# Fitting a nanobody to YgiN

A proline set within a helix marks this site on YgiN, a putative quinol monooxygenase from Pseudomonadota. Around it lie nonpolar and charged helical residues, with strand and loop segments alongside. Every structure and outcome here comes from computation, and none has been checked at the bench.

Target sequence: MIHVVAIITTEAGKRAEVLEAFAKIVPLVHAESGCIEYQPVTDADGAGSNQTPLGPDTFIVAEKWASMDELKAHSASDHMAEYARTVKGLIAGRKVHILN

Starting nanobody: EVQLLESGGGEVQPGGSLRLSCAASGFTSRLPNMSWYRQAPGKQREWVSVIDDDGLILYAESVKGRFTISRDNAKNTLYLQMSSLRAEDTAVYYCAKLYLNDRGRLRTYWGQGTLVTVKP

In silico complex, binder last:
């Protein structure tokens, strides 16, 4: 079981545009071999003072993959390449934590 | 407020068929996909099928050839036609929709689920 936390920061004001592009590839990722979870998330409402906000220009993708080889295949997929091209210039930063 | 309501679950014999429905309401922006998931007792929720606006349809390998997803956009309703049902198909079935609200927040919305039981 490979856990991934991908923290994506967009250019100011661009998160909605990036999330629309991202949402188009989510079903393709779900159909990939070894995809157990692939979930884009943003700040929850009602969490109160316990929450460290992501802010309006950041979202997280929570992922679970059955193996490292399948995660690597995901990263090399045509739909991930198309997504990357679509959002080129809209991403300010990306931090990826690959965990087990 | 956004709502997803599944229906059509029930008890069926092995080899039987059921048609599940998911009525969606309250969505103010459009995203391209709706999905079916299921959760058997003691197991993780698993993806079953997806349909998007462009007509892309995908199935989990375990249901391919037996289940058919479809959508009626006029009724804002998602369907799952299940046939050749097996004991391992026993689960609570959920529909899900990825929704970007007018505040720019992305959420996955889940229905309450409908139980499908395939009897021995």
């Amino acid at each position: 079981m490979i856990h991934v936390v991908a923290i994506i920061t967009t250019e100011a004001g661009k998160r909605a545009e990036v999330l629309e592009a991202f949402a188009k590839i989510v079903p393709l990722v779900h159909a990939e071999s070894g995809c157990i979870e692939y979930q884009p998330v943003t700040d929850a409402d009602g969490a109160g003072s316990n929450q460290t906000p992501l802010g309006p220009d950041t979202f997280i993708v929570a992922e679970k993959w059955a193996s490292m080889d399948e995660l690597k295949a995901h990263s090399a997929s045509d739909h991930m390449a198309e997504y990357a091209r679509t959002v080129k210039g809209l991403i300010a930063g990306r931090k990826v934590h690959i965990l087990n | 407020e956004v709502q997803l309501l599944e229906s059509g679950g029930g008890e069926v014999q092995p080899g039987g068929s059921l048609r599940l429905s998911c009525a969606a309401s309250g969505f103010t922006s459009r995203l391209p996909n709706m999905s079916w998931y299921r959760q058997a007792p003691g197991k993780q929720r698993e993806w079953v099928s997806v349909i998007d606006d462009d007509g892309l349809i995908l199935y989990a390998e375990s249901v391919k050839g037996r289940f058919t997803i479809s959508r009626d956009n006029a009724k804002n309703t998602l369907y799952l036609q299940m046939s050749s049902l097996r004991a391992e198909d026993t689960a609570v079935y959920y529909c899900a929709k990825l929704y970007l609200n007018d505040r720019g927040r992305l959420r996955t919305y889940w229905g309450q689920g409908t139980l499908v039981t395939v009897k021995p």

Numbering is sequential along each chain, with no antibody scheme. Target residues are always labelled as such; all others are the binder's. CDR1, CDR2 and CDR3 are its variable loops. Each trial alters the working design, the best one so far.

## Trial 1: D52Y/L100V

Problem. Asp52 in CDR2 has no stable partner, while Leu100 in CDR3 rests against target Ala16, Leu19 and Glu20. Does D52Y/L100V leave binding unchanged?

Solution. No, predicted binding probably goes down, and the starting design stays. The variant cannot be placed reliably on the target, so no contacts explain the result.

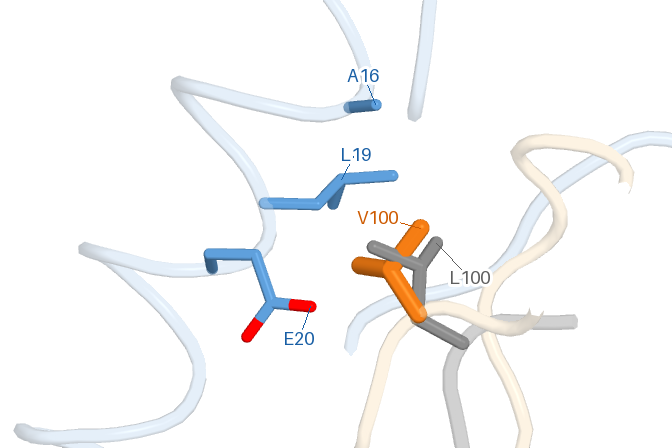
L100V beside target Ala16, Leu19 and Glu20, with the old side chain gray, the new one orange and the target's residues blue. Only one of the repeated predictions is pictured each time, with dashes for its possible hydrogen bonds; the text follows the consensus of the predictions, so the two can differ.

## Trial 2: D52Y/L100V/D102S/G104A

Problem. The same pair returns with additions in CDR3, where Asp102 has no lasting contact and the Gly104 backbone hydrogen-bonds to target Arg15. Is D52Y/L100V/D102S/G104A neutral for binding?

Solution. No, it is predicted to be beneficial and becomes the working design. Tyr52 lies against target Lys24 and hydrogen-bonds to its backbone, Val100 keeps leucine's partners, and Ser102 stays free. Ala104 retains the backbone bond and adds packing against target Arg15 and Ala16. Arg103 gains a salt bridge to target Asp45, while Leu56 leaves target Leu28. The difference from trial 1 is D102S/G104A, which may steady CDR3 by replacing a flexible glycine and removing a negative charge.

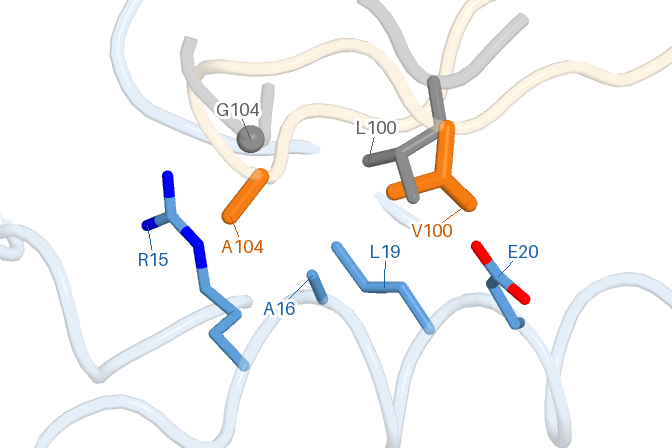
L100V and G104A beside target Arg15, Ala16, Leu19 and Glu20.

## Trial 3: S35L/V50F/L58W

Problem. Ser35 in CDR1 grazes target Pro27, the helical proline. In CDR2, Val50 meets that proline and Leu58 meets target Leu28. If I introduce S35L/V50F/L58W, does binding go down?

Solution. Yes, predicted binding drops sharply, and the mutations are discarded. No dependable bound arrangement emerges. Enlarging all three side chains may overcrowd the surface facing the helix.

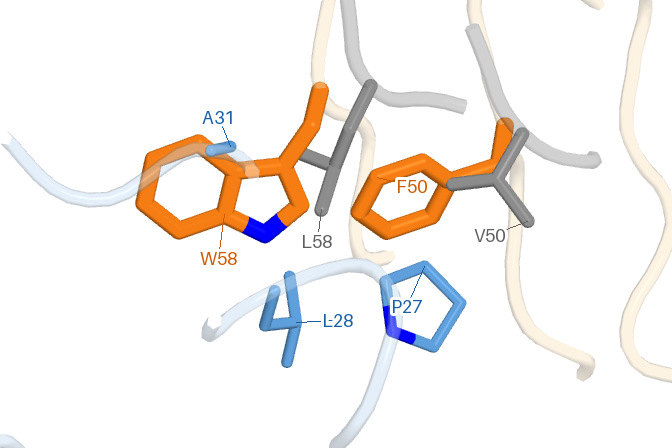
L58W and V50F near target Pro27, Leu28 and Ala31.

## Trial 4: L58K/L98F/N101D

Problem. Leu58 touches target Leu28. In CDR3, Leu98 touches target Ala23 and Val26, and Asn101 has no regular partner. If the working design acquires L58K/L98F/N101D, which way does binding move?

Solution. Upward, by prediction, and all three are kept. Lys58 still meets target Leu28, Phe98 leans on target Val26, and Asp101 remains unengaged. Framework Trp47 shifts from target His30 to target Pro27 and Leu28, the Arg103 backbone bonds to target Arg15, and Arg105 moves clear of that like charge while losing a bond to target Asp43. Improved packing and reduced repulsion may both contribute, but no mutation is isolated.

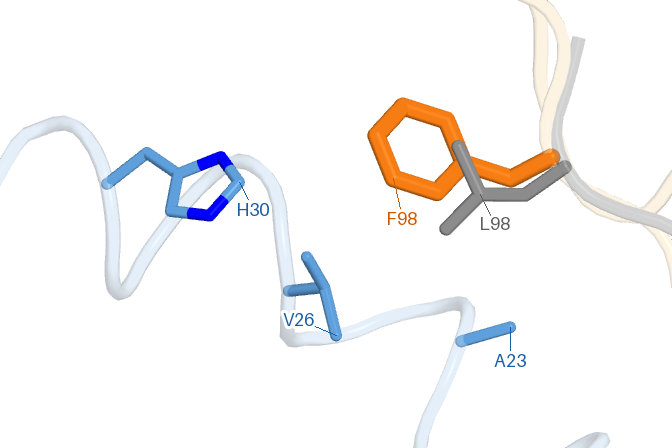
L98F near target Ala23, Val26 and His30.

## Trial 5: V50M/V100I/A104Y/L106R

Problem. Val50 covers target Pro27, while Val100 and Ala104 gather around target Ala16. Leu106 in CDR3 nestles among target Leu19, Ala23 and Pro40. Could V50M/V100I/A104Y/L106R cost the binder some grip?

Solution. Yes, the modelled grip loosens greatly, so the working design stands. No convincing complex forms. Putting charged arginine among nonpolar neighbours is one plausible cause, and added bulk is another.

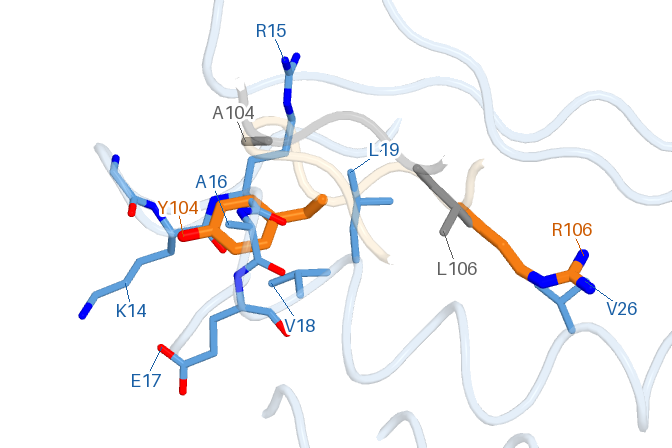
L106R and A104Y, overlaid on the earlier design's pose, near target Arg15, Ala16, Leu19 and Val26.

## Trial 6: N33F/R103Y/A104W/R105K

Problem. Asn33 in CDR1 hydrogen-bonds to the backbone of target Ala23. Arg103 and Arg105 pair with target Asp45, and Ala104 adjoins target Arg15 and Ala16. Does N33F/R103Y/A104W/R105K leave binding unchanged?

Solution. No, computed binding falls steeply, and the set is dropped. Without a trustworthy placement, the cause is uncertain, though the new rings may be hard to accommodate.

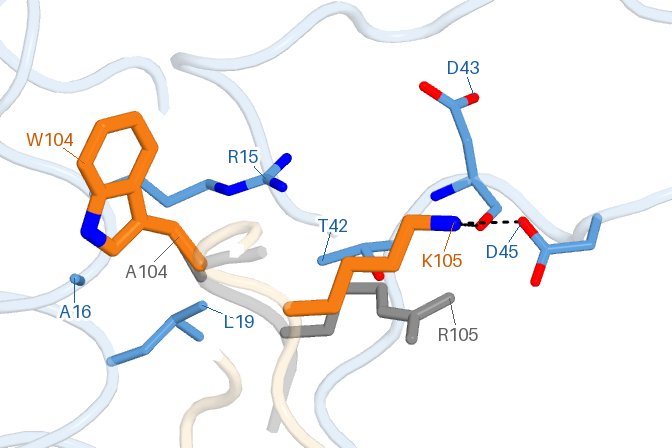
A104W and R105K near target Arg15, Ala16, Asp43 and Asp45.

## Trial 7: K58Y/R103V/R105L

Problem. Lys58 lies against target Leu28, and Arg103 and Arg105 reach target Asp45, in an acidic loop. Is K58Y/R103V/R105L neutral as far as binding goes?

Solution. No, it is predicted to be highly detrimental and is rejected. The binder's position is unresolved, but valine and leucine cannot form salt bridges, so lost charge pairing is a reasonable suspect.

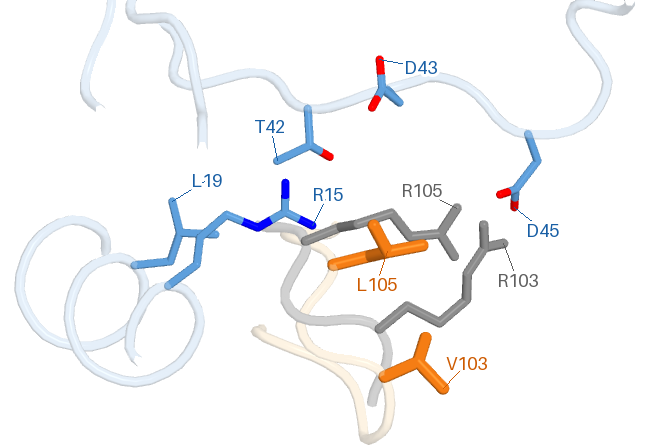
R105L and R103V near target Arg15, Thr42, Asp43 and Asp45.

## Trial 8: R103Y/A104Y

Problem. Arg103 and Ala104 bond through their backbones to target Arg15, and Arg103 also pairs with target Asp45. If I introduce R103Y/A104Y, does binding go down?

Solution. Yes, predicted binding drops a long way, and neither is kept. Tyr103 only brushes target Arg15 and offers no salt bridge. Tyr104 keeps its backbone bond and touches target Ala16, but stops packing against target Arg15. Lost charge, poor fit or both could be responsible.

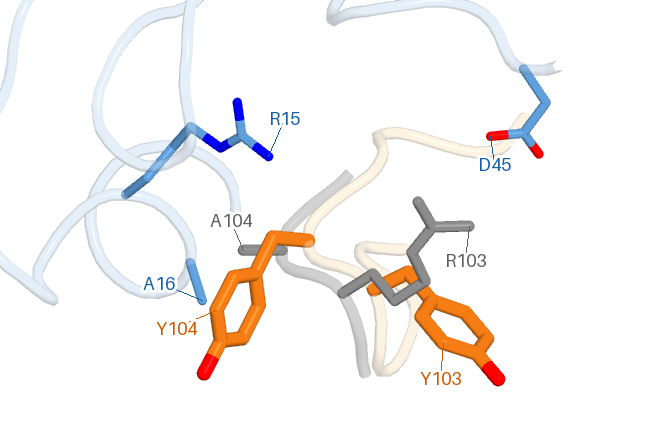
A104Y and R103Y beside target Arg15, Ala16 and Asp45.

## Trial 9: N33I/Y99Q

Problem. Asn33 bonds to the backbone of target Ala23, while Tyr99 in CDR3 makes no persistent contact. Supposing the working design acquires N33I/Y99Q, where does binding move?

Solution. Upward in the model, and both mutations carry forward. Ile33 trades the hydrogen bond for packing against target Ala23 and Lys24, while Gln99 finds no partner. Arg30 gains a salt bridge to target Glu20, and framework Gln44 bonds to the backbone of target Cys35. A nonpolar side chain may suit this helix face, although an indirect effect of Gln99 cannot be excluded.

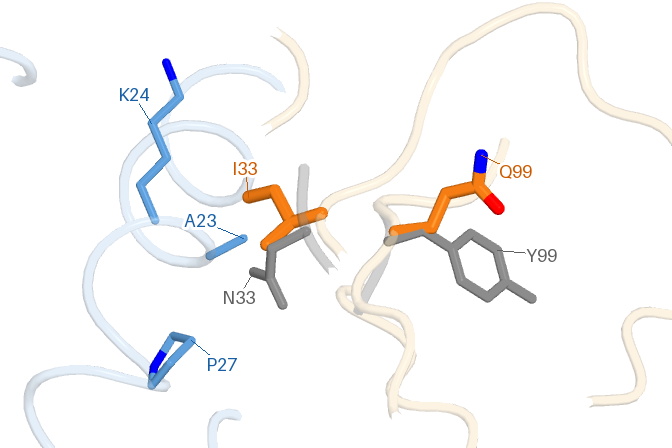
N33I and Y99Q with target Ala23, Lys24 and Pro27.

## Trial 10: Y52H/L106V

Problem. Tyr52 holds target Lys24, and Leu106 spans target Leu19, Ala23 and Pro40. Could Y52H/L106V cost the binder some of its hold?

Solution. Yes, the predicted hold weakens greatly, and the pair is set aside. His52 preserves tyrosine's contacts, but Val106 no longer reaches target Ala23. Arg105 picks up target Thr42, and Gln44 loses its bond. Shorter valine may underfill the nonpolar patch, though histidine could share the blame.

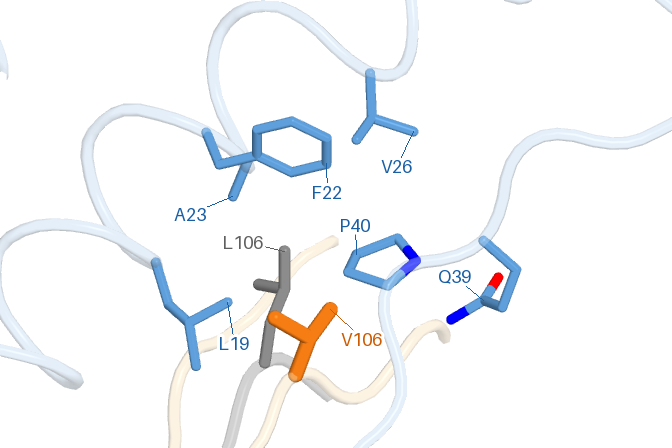
L106V among target Leu19, Phe22, Ala23 and Pro40.

## Trial 11: V100Y/R103S/R105Q/L106F

Problem. Val100 and Leu106 share target Leu19. Arg103 and Arg105 pair with target Asp45, and Arg105 again bonds to the backbone of target Asp43. Does V100Y/R103S/R105Q/L106F leave binding unchanged?

Solution. No, expected binding falls heavily, and nothing is retained. Tyr100 and Phe106 maintain the packing and add hydrogen bonds to target Ala16 and Thr42, respectively. Ser103 scarcely reaches target Asp45, Gln105 turns to target Thr42, and Ala104 loses packing against target Arg15. The new hydrogen bonds seem unable to compensate for the lost salt bridges.

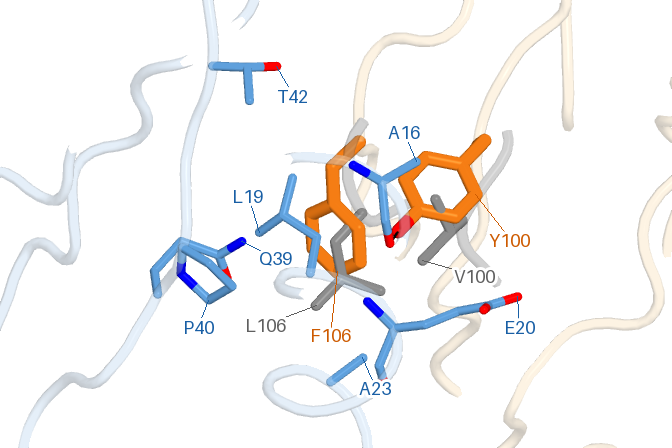
L106F and V100Y near target Ala16, Leu19, Pro40 and Thr42.

## Trial 12: V100Y/R103Q/R105M

Problem. Val100 sits against target Ala16, Leu19 and Glu20, while Arg103 and Arg105 engage target Asp45. Is V100Y/R103Q/R105M a neutral change?

Solution. No, it is computed to be very damaging and is discarded. Tyr100 merely skims target Glu20 and Ala23, Gln103 hydrogen-bonds to target Asp45, and Met105 lies along target Leu19, Pro40, Val41 and Thr42. Ala104 loses its bond to target Arg15. Uncharged contacts again appear to be poor substitutes, although tyrosine may also displace the loop.

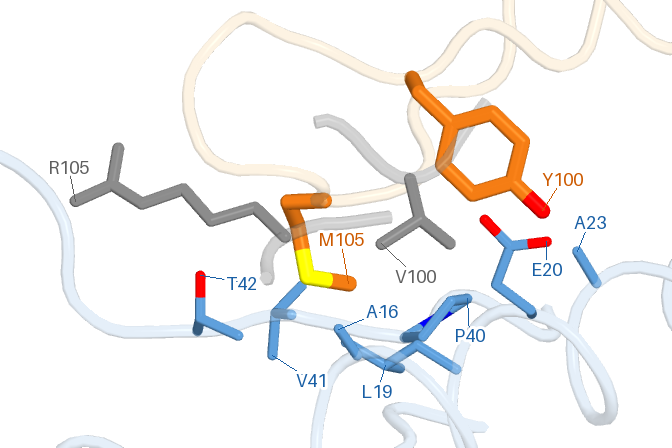
R105M and V100Y near target Leu19, Glu20, Pro40 and Thr42.

## Trial 13: R30K/F98I/V100N

Problem. Arg30 in CDR1 pairs with target Glu20, Phe98 now covers target Val26 and Pro27, and Val100 meets target Ala16, Leu19 and Glu20. If I introduce R30K/F98I/V100N, does binding go down?

Solution. Yes, predicted binding drops, and the working design stays. Lys30 keeps the salt bridge, Ile98 contacts target Ala23 and Val26, and Asn100 exchanges valine's packing for a bond to the backbone of target Ala16. Poorer nonpolar coverage of the helix is a likely cost.

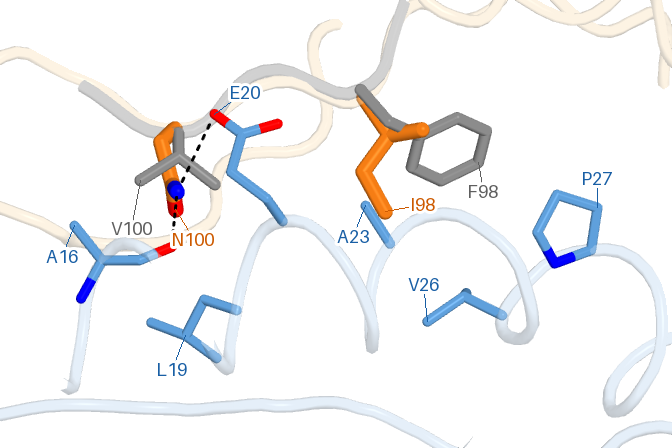
V100N and F98I beside target Ala16, Leu19, Val26 and Pro27.

## Trial 14: I33Y/S35M

Problem. Ile33 rests on target Ala23 and Lys24, while Ser35 now lacks a consistent partner. If the working design takes on I33Y/S35M, which way does binding move?

Solution. Downward, according to the prediction, so neither is adopted. Tyr33 keeps isoleucine's partners, Met35 reaches target Pro27, and packing grows around target Leu28. However, Arg30 loses its salt bridge and framework Tyr37 separates from target His30. The larger side chains may tilt the binder away from useful polar contacts.

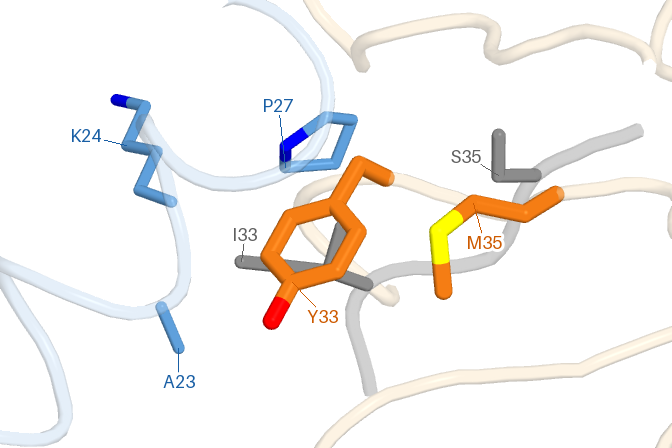
I33Y and S35M beside target Ala23, Lys24 and Pro27.

## Trial 15: V100H/R105T

Problem. Val100 contacts target Ala16, Leu19 and Glu20, and Arg105 links to target Asp43 and Asp45. Could V100H/R105T cost the binder some grip?

Solution. Yes, the computed grip loosens severely, and the pair is rejected. His100 misses target Ala16, and Thr105 makes only glancing contacts. Tyr37 loses its bond to target His30, while Asp53 approaches the like-charged target Glu20. Both charge matching and fit appear to suffer.

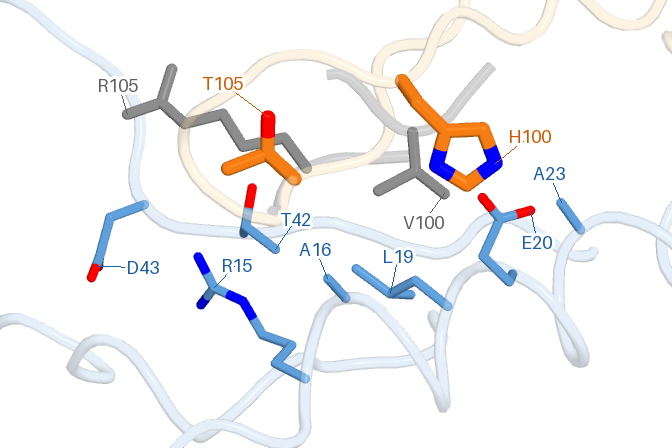
R105T and V100H near target Ala16, Leu19, Glu20 and Asp43.

## Trial 16: S35T/F98L/R105L

Problem. Ser35 is unengaged, Phe98 lies over target Val26 and Pro27, and Arg105 holds target Asp43 and Asp45. Does S35T/F98L/R105L leave binding unchanged?

Solution. No, predicted binding is much weaker, and the set is dropped. Thr35 grazes target Pro27, Leu98 returns to target Ala23 and Val26, and Leu105 hardly meets the acidic loop. Arg103 also loses its backbone bond to target Arg15. Removing Arg105 may unsettle CDR3, though its effect is not isolated.

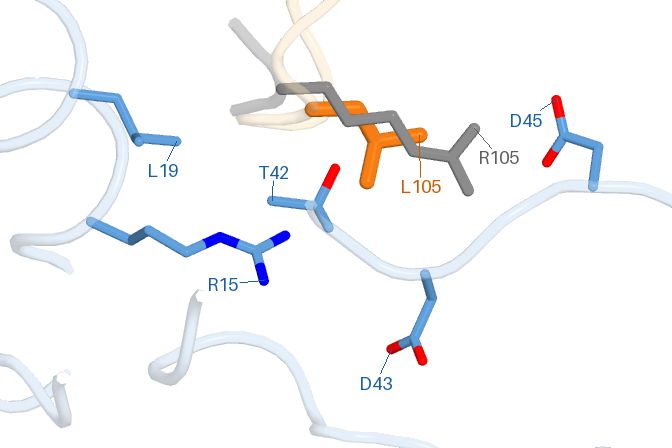
R105L near target Arg15, Thr42, Asp43 and Asp45.

## What YgiN wants from a binder

The best design comes from trial 9 and carries N33I/D52Y/L58K/L98F/Y99Q/L100V/N101D/D102S/G104A. It is predicted to bind far better than the start, with a confidently modelled interface.

Final sequence: EVQLLESGGGEVQPGGSLRLSCAASGFTSRLPIMSWYRQAPGKQREWVSVIYDDGLIKYAESVKGRFTISRDNAKNTLYLQMSSLRAEDTAVYYCAKFQVDSRARLRTYWGQGTLVTVKP

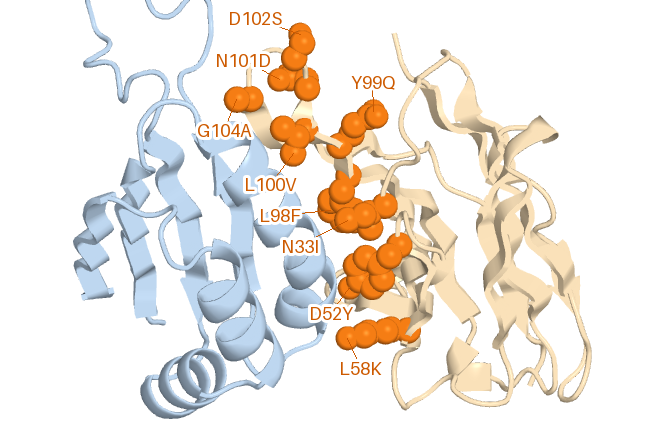
The whole final complex, with the target pale blue, the binder pale orange and side chains that differ from the start as orange spheres.

The predictions favor fitted nonpolar side chains along the helical surface: Ile33 at target Ala23 and Lys24, Val50 and Phe98 around target Pro27, compact Val100 and Ala104 near target Ala16, and Leu106 spanning target Leu19, Ala23 and Pro40. Trp47 and Lys58 cover target Leu28, while Tyr37 and Tyr52 combine packing with hydrogen bonds at target His30 and Lys24.

They also favor positive charge opposite the acids, with Arg30 at target Glu20, and Arg103 and Arg105 at target Asp45. Every variant replacing either CDR3 arginine fares far worse, always alongside other mutations.

Because mutations come in groups, these preferences remain inferences. The predictions argue against removing those charges, shortening or charging position 106, placing polar or aromatic side chains at 100, and adding bulk at 35, 50 or 104.